# Mutating an antibody Fv against a pithovirus transmembrane protein

The surface covered by the starting antibody was a largely helical, hydrophobic patch of a pithovirus transmembrane protein, with a few polar and charged side chains in and around it. No binding was measured: all structures and effects described here were computed.

Target, possibly a single domain: MSARYLEAKKVYGEDPATLLRRMEAIYIHLSQKRNITCLELLNKWIAWDLIRSLYPIVSAYEKKIN

Starting Fv: VH: QVQLVQSGAEVKKPGSSVKVSCKASGGTFSSLAISWVRQAPGQGLEWMGWIARKVGITNYAQKFQGRVIITADESSNTAYMELNSLKSEDTAVYYCAKAKMFLLGSSASSFVMFLDIWGQGTMVTVSS VL: DIVLTQTPLSLPVSLGDQASISCRSSQSLLDSNGKNNFHWYLQKPGQSPKLLIYKISNRASGVPDRFSGSGSGTDFTLKISRVEAEDLGVYFCSQVDSSNRITFGAGTKLELK

Backbone model:
Amino acid sequence: MSARYLEAKKVYGEDPATLLRRMEAIYIHLSQKRNITCLELLNKWIAWDLIRSLYPIVSAYEKKIN
Amino acid sequence: QVQLVQSGAEVKKPGSSVKVSCKASGGTFSSLAISWVRQAPGQGLEWMGWIARKVGITNYAQKFQGRVIITADESSNTAYMELNSLKSEDTAVYYCAKAKMFLLGSSASSFVMFLDIWGQGTMVTVSS
Amino acid sequence: DIVLTQTPLSLPVSLGDQASISCRSSQSLLDSNGKNNFHWYLQKPGQSPKLLIYKISNRASGVPDRFSGSGSGTDFTLKISRVEAEDLGVYFCSQVDSSNRITFGAGTKLELK
């Protein structure tokens, strides 16, 4: 659990919880935007996939320390 | 635990086309993109393009623009690379690879991408 | 287009030697955090390439700690502190450009003297 959190921090180069919240913000913003570009659609999909990968890691870590 | 299994070797004539398949199997599959890379005999690696499977967005190397078509079938977890108008210079081993992608910063003009899982390769021989 | 220049193209070693492989990029491509989209791959004889080092210095899963990557800007280095037989093969550097296209270096063959 904490090992997965540390590995994710190494892979992405920042705190996984902070990264998750930033990806959620990007995803929500692009989901509300009308007439998104192809690049924005790709970025929305990248954000979603990253949220799916990080959420269980961050959720499990936060439960252990709280 | 995810594995990429490619279709078998092919022998083609100049001017024809080849379509190589790449099927993902095993484990929990969460795939952003599949990339195609080729290697001519005794030579280095040459990137051809990638597809972001869920959205169908592709990016091709300029050298292959107009000759390569990369597609995906989500229901079968399979990606395809089709190379048209084959020449003897296209004789190579063709690899598929799973790309790991993630955004950096709040402005997503580019992303980090590296190829973390590779298929076994498919030899395509183009001879007259 | 990025050009990645690897040196040397061939690196003969004895087992136990330290090895150093250089890769120079024609462009400095930094992300918003000042990090480069730069990676190393290893292709052992008769095998597919495998990810070795990602984001300059991070070892992929299962890669021993005798491998280290470093560099910044346009100059990058891969070091092996003590070469073992399983380390022989061709090492490729790779970079992703601002258009999200991948470039590989020509490769460095690590081989026995």

HC and LC denote the antibody's heavy and light chains, each numbered sequentially. Residues without a chain label are the target's.

CDR-H3 reached Y12, R22, M23, I26, L42, N43, I46 and L50. CDR-H1 and CDR-H2 covered the area around L42 and W45, and the light chain met V11. Each trial was compared with the reference, the best design up to that point.

## Trial 1: HC S30Q, HC A33L, LC N58D

The model suggested that these mutations lowered affinity. HC S30 had grazed D49 and R52, LC N58 had grazed K10, and HC A33 had no stable contact. The variant could not be placed reliably, leaving the cause unresolved.

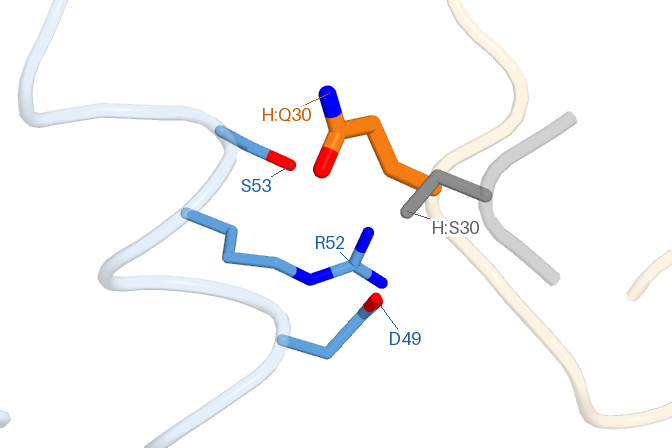
HC S30Q near D49, R52 and S53, with the old side chain gray, the new one orange and target residues blue. Each close-up shows one of several predicted models, with close polar atoms joined by dashes; only those that persist from model to model count as bonds in the text.

## Trial 2: HC S30R, HC S31L, LC N58K

The predicted grip loosened. HC S31 had made no lasting contact, while the other two mutations put positive charges near R52 and K10. Repulsion was conceivable, but the complex was too uncertain to show it, and the opposite charge at LC 58 had also been part of a losing set.

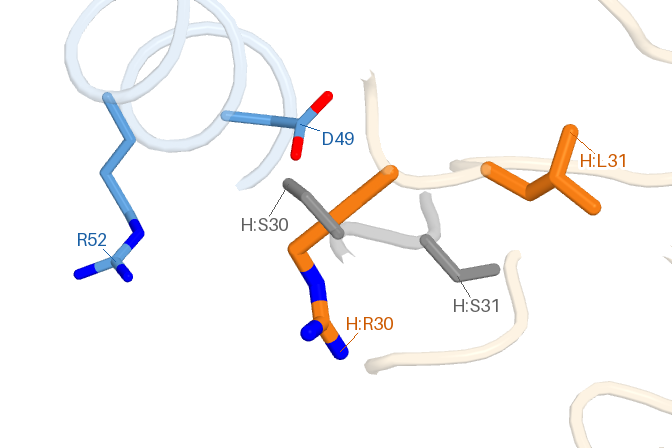
HC S30R and HC S31L with D49 and R52.

## Trial 3: HC F102Y, HC L104S, HC V112I

This variant was predicted to preserve affinity. In CDR-H3, HC Y102 kept phenylalanine's contacts with Y12 and L50 and added V11, suggesting room for a hydroxyl. HC 104 only brushed R22 as either residue, and HC 112 stayed off the target. The starting design remained the reference.

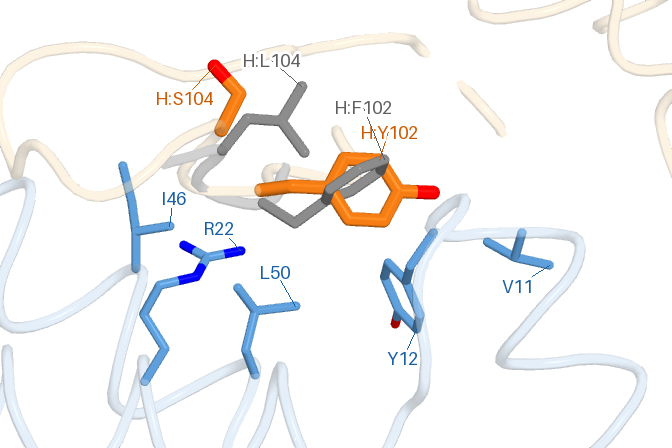
HC F102Y and HC L104S with V11, Y12, R22, I46 and L50.

## Trial 4: HC A52T, HC F102I, LC N58S

This set was computed to reduce affinity, and it gave no dependable complex. HC A52 and LC N58 had lightly touched L42 and K10. Because tyrosine had been tolerated at HC 102, losing the ring against Y12 and L50 was a plausible cause, though not an isolated one.

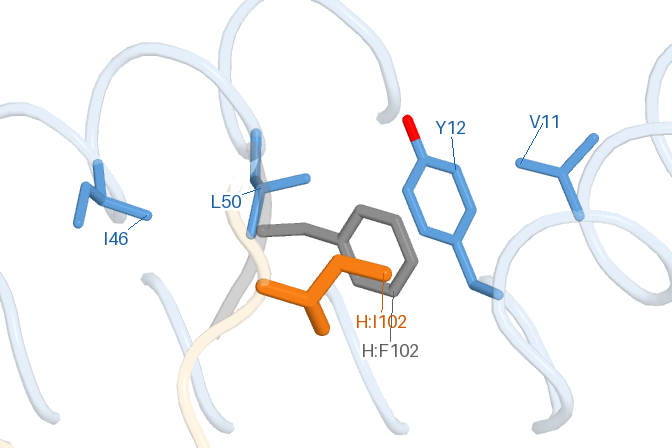
HC F102I with V11, Y12, I46 and L50.

## Trial 5: HC S109N, LC Y54N, LC R59Y

These mutations made a better predicted binder, which became the reference. At framework position LC 54, tyrosine's packing against V11 gave way to a hydrogen bond from asparagine to the V11 backbone. LC Y59 and HC N109 made slight new contacts, the former with K10 and V11 and the latter with L39.

Elsewhere, HC V55 gained L42, while HC G105 lost its bond to R22 and HC A108 its packing with N43. The new hydrogen bond may have helped, as may removing an arginine near K10.

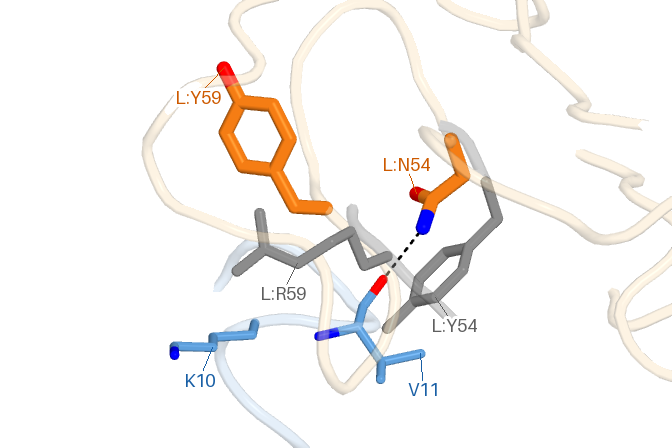
LC Y54N and LC R59Y with K10 and V11.

## Trial 6: HC L103Y, HC A108L, LC S61H

Modelled affinity fell. HC L103 had nestled among M23, I26, N43 and I46, with its backbone bonded to R22. The backbone of HC A108 had bonded to N43, and LC S61 had hydrogen-bonded to E7. Larger side chains may have crowded these sites, but no trustworthy arrangement emerged to confirm it.

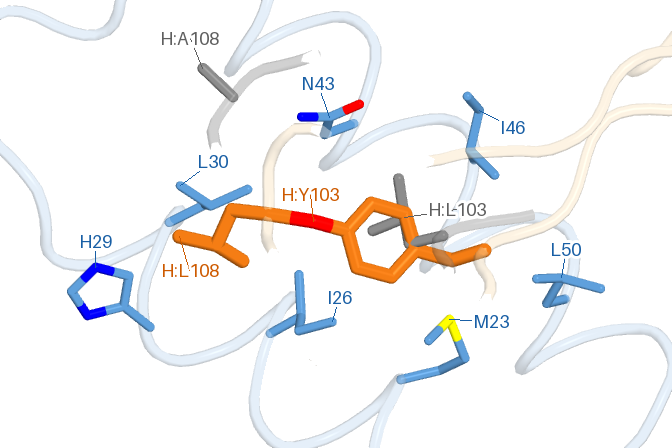
HC L103Y and HC A108L with nearby residues including M23, I26, N43 and I46.

## Trial 7: HC L32M, HC L103W, LC S61V

The computed grip loosened sharply, and the binder's placement was again uncertain. HC L32 had rested against W45, I46 and D49. Valine at LC 61 lacked the hydroxyl to bond with E7, and tryptophan was perhaps too large for the HC 103 pocket. Both positions had also changed in trial 6, so their effects could not be separated.

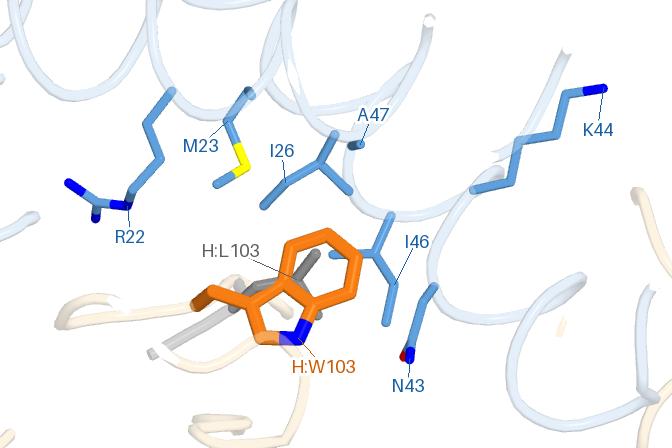
HC L103W with nearby residues including M23, I26, N43 and I46.

## Trial 8: HC K100L, HC L104S, HC F111V

This variant was predicted to enhance affinity and became the reference. HC L100 still lay against Y12, without lysine's hydrogen bond, possibly sparing the cost of burying a charge. HC V111 kept I46 but gave up L42. HC S104, already seen in the neutral trial 3, still skimmed R22.

HC G105 and HC A108 recovered their contacts with R22 and N43, so the smaller side chains may have let CDR-H3 settle. HC I57 gained L41, while HC L32 lost W45 and HC V55 lost L41 and L42.

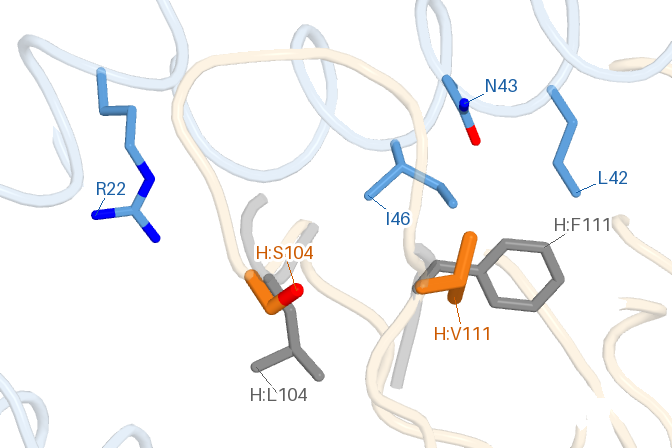
HC F111V and HC L104S with R22, L42, N43 and I46.

## Trial 9: HC W50L, HC M101V, HC S106Y

In the model, this was an affinity-reducing change. HC L50 no longer reached L42 as tryptophan had, while HC V101 retained methionine's contact with I46. HC 106 traded faint contacts with R22 and I26 for packing against A25. That gain apparently did not offset the losses, which included the HC G105 bond to R22 and the HC V111 contact with I46.

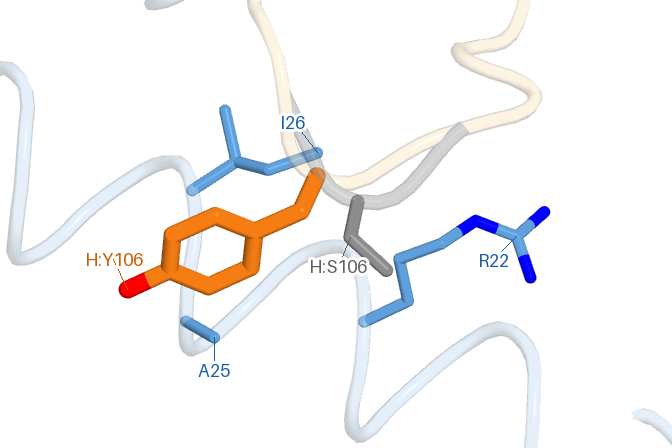
HC S106Y with R22, A25 and I26.

## Trial 10: HC L100I, HC V111F, LC N54Y

The result was a poorer predicted binder. HC I100 only grazed V11 and Y12, whereas leucine had sat firmly against Y12. The two reversions added contacts: HC F111 regained L42, and LC Y54 lay against V11 and bonded to the K10 and V11 backbones. LC Y59 gained a bond to K10 as LC N58 lost one. Weaker packing at Y12 may have mattered, but the contacts gave no clear explanation.

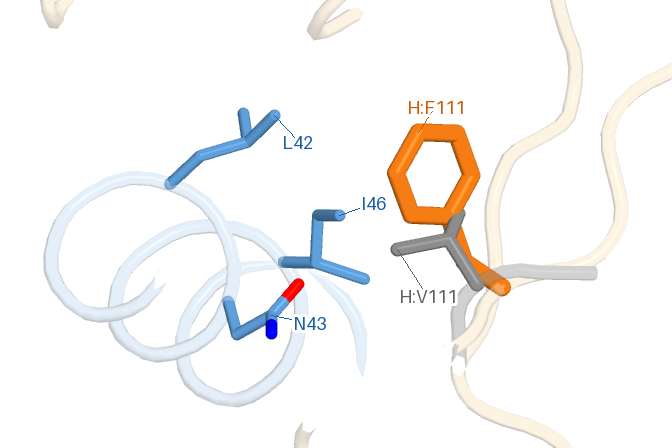
HC V111F with L42, N43 and I46.

## Trial 11: HC L100Y, HC N109S, HC V111F

The model put affinity far below that of the reference. Yet HC Y100 added V11 and a hydrogen bond to Y12, HC F111 added L42, and HC 109 stayed marginal near N43. Contact with L41 passed from HC I57 to HC V55, and LC N58 lost its bond to K10. These changes did not account for so large a drop.

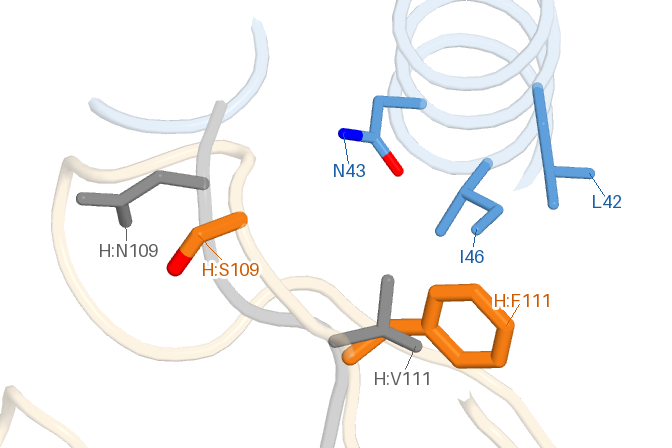
HC V111F and HC N109S with L42, N43 and I46.

## Trial 12: HC L100P, HC M101F, HC V111F

The predicted grip weakened greatly, with no reliable binding geometry. HC L100 had contacted Y12, and HC M101 and HC V111 had shared I46. Proline may have distorted the loop, or two rings may have crowded I46. Every set restoring HC F111 had lost, though each also changed HC 100.

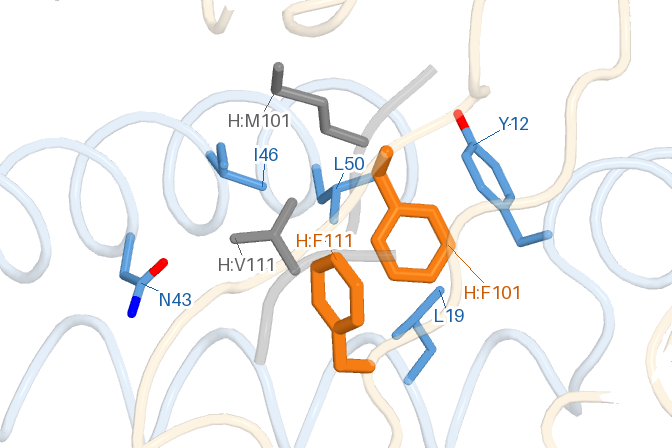
HC M101F and HC V111F with Y12, L19, N43, I46 and L50.

## Trial 13: HC L103I, HC S104W, LC A60Q

This variant was modelled as affinity-preserving, and the reference was kept. HC I103 reproduced leucine's contacts, consistent with a pocket suited to a medium aliphatic side chain. HC W104 merely brushed E14 and R22, and LC 60 remained at the fringe of K10. HC L32 regained W45.

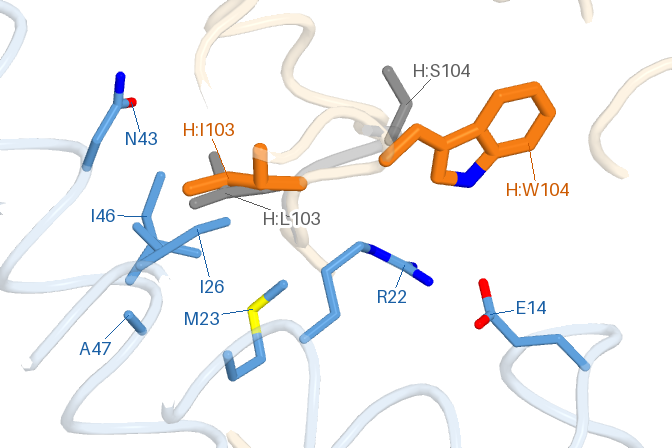
HC L103I and HC S104W with nearby residues including E14, R22, M23, I26 and I46.

## Trial 14: HC F29S, HC S110G, LC F38L

This set was computed to enhance affinity greatly and became the reference. HC G110 formed a backbone hydrogen bond to N43 where serine had made no stable contact, perhaps because glycine allowed a closer approach. HC 29 and LC 38 stayed off the target, so any effect of theirs was presumably indirect.

The binder also shifted. HC K54 left the like-charged R52 and settled against W45, which HC L32 now contacted too. HC V55 lost W45 and gained L41, and HC W50 left L42. Relief of repulsion may have contributed, but no single mutation could be credited.

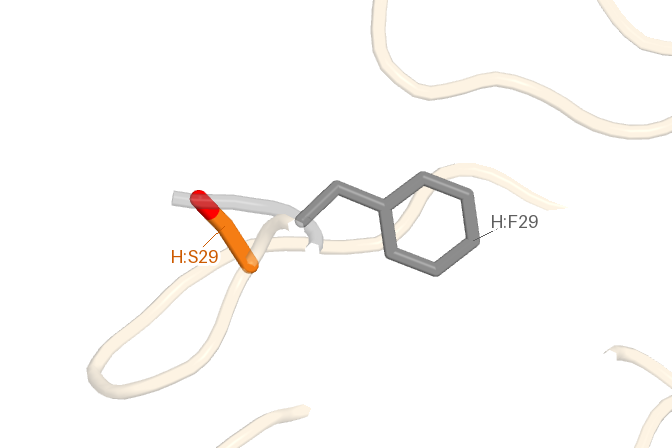
HC F29S, with the old binder laid onto the new pose and no target residue close enough to draw.

## Trial 15: HC A52S, LC I56V, LC N100L

These mutations made a much poorer predicted binder. Locally little changed: HC 52 still skimmed L42, LC L100 began to do so, and LC 56 stayed clear. Elsewhere, HC I57 lost L42, HC F102 lost L19 and HC L103 lost A47. These hydrophobic contacts may have outweighed gains at W45, R22 and I46, though the size of the drop remained unexplained.

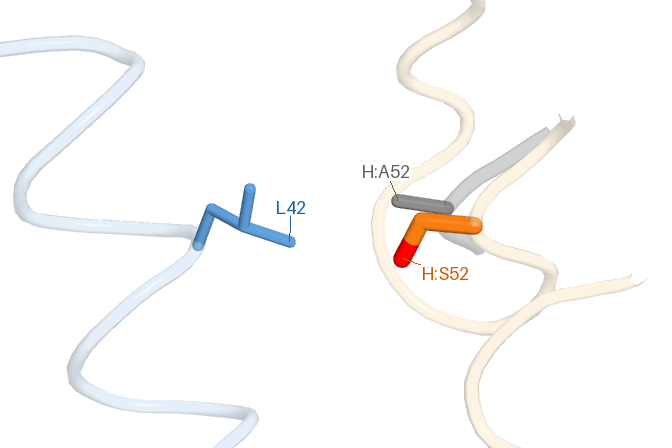
HC A52S with L42.

## Trial 16: HC A99N, HC S106D, HC F114W

Modelled affinity dropped. HC W114 added Y12 to phenylalanine's contact with V11, HC D106 came lightly against R22 and I26, and HC 99 remained off the target. The binder moved, bringing HC A33 and HC A52 onto W45 and HC W50 onto L42. HC L32 lost W45 and I46, and HC V55 lost L42, apparently an unfavorable exchange.

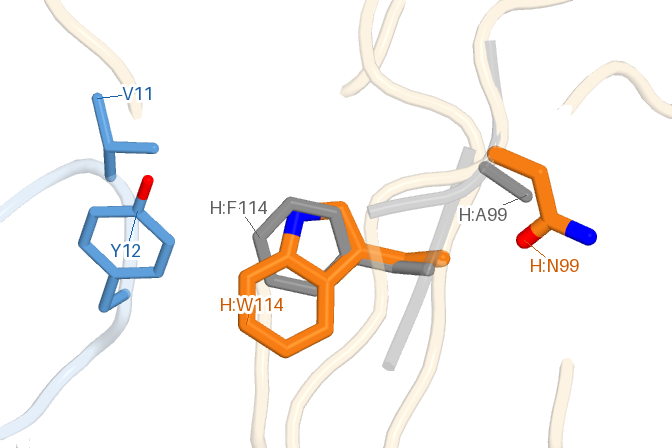
HC F114W and HC A99N with V11 and Y12, the old binder laid onto the new pose.

## The final design

The best design came from trial 14 and also carried the mutations of trials 5 and 8. It was predicted to bind far better than the start, with a confidently modelled interface.

Final Fv: VH: QVQLVQSGAEVKKPGSSVKVSCKASGGTSSSLAISWVRQAPGQGLEWMGWIARKVGITNYAQKFQGRVIITADESSNTAYMELNSLKSEDTAVYYCAKALMFLSGSSANGVVMFLDIWGQGTMVTVSS VL: DIVLTQTPLSLPVSLGDQASISCRSSQSLLDSNGKNNLHWYLQKPGQSPKLLINKISNYASGVPDRFSGSGSGTDFTLKISRVEAEDLGVYFCSQVDSSNRITFGAGTKLELK

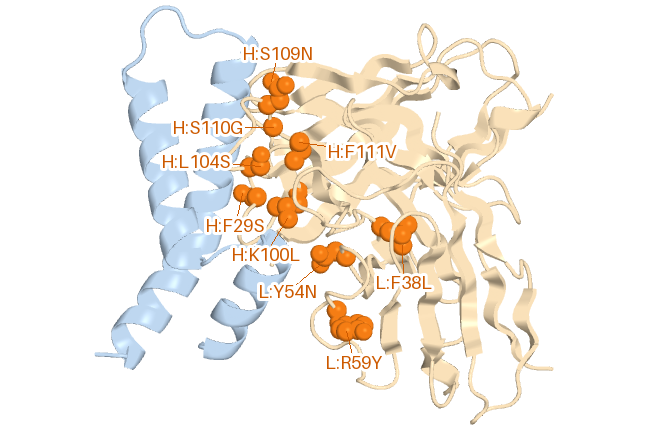
The whole final complex, with the target pale blue, the binder pale orange and side chains that differ from the start as orange spheres.

## What the target wanted

The predictions favored a hydrophobic CDR-H3 anchored by backbone hydrogen bonds. HC 103 suited leucine or isoleucine among M23, I26 and I46. The V11, Y12 and L19 patch took leucine at HC 100, a ring at HC 102, and HC M113 and HC F114. The backbones of HC 103 and HC 104 held R22, while those of HC A108 and HC G110 held N43, and the side chain at HC 104 could vary widely.

HC L32, HC V55, HC I57 and HC M101 supplied nonpolar cover across C38, L41, L42, W45 and I46. HC K54 lay on W45, away from R52, and LC N58 bonded to the K10 backbone.

The predictions disfavored sets that put aromatics at HC 103, restored phenylalanine at HC 111, or replaced HC L100, LC N58 or LC S61. Because mutations were always tested together, these preferences were inferences. Extra contacts alone did not reliably improve predicted binding.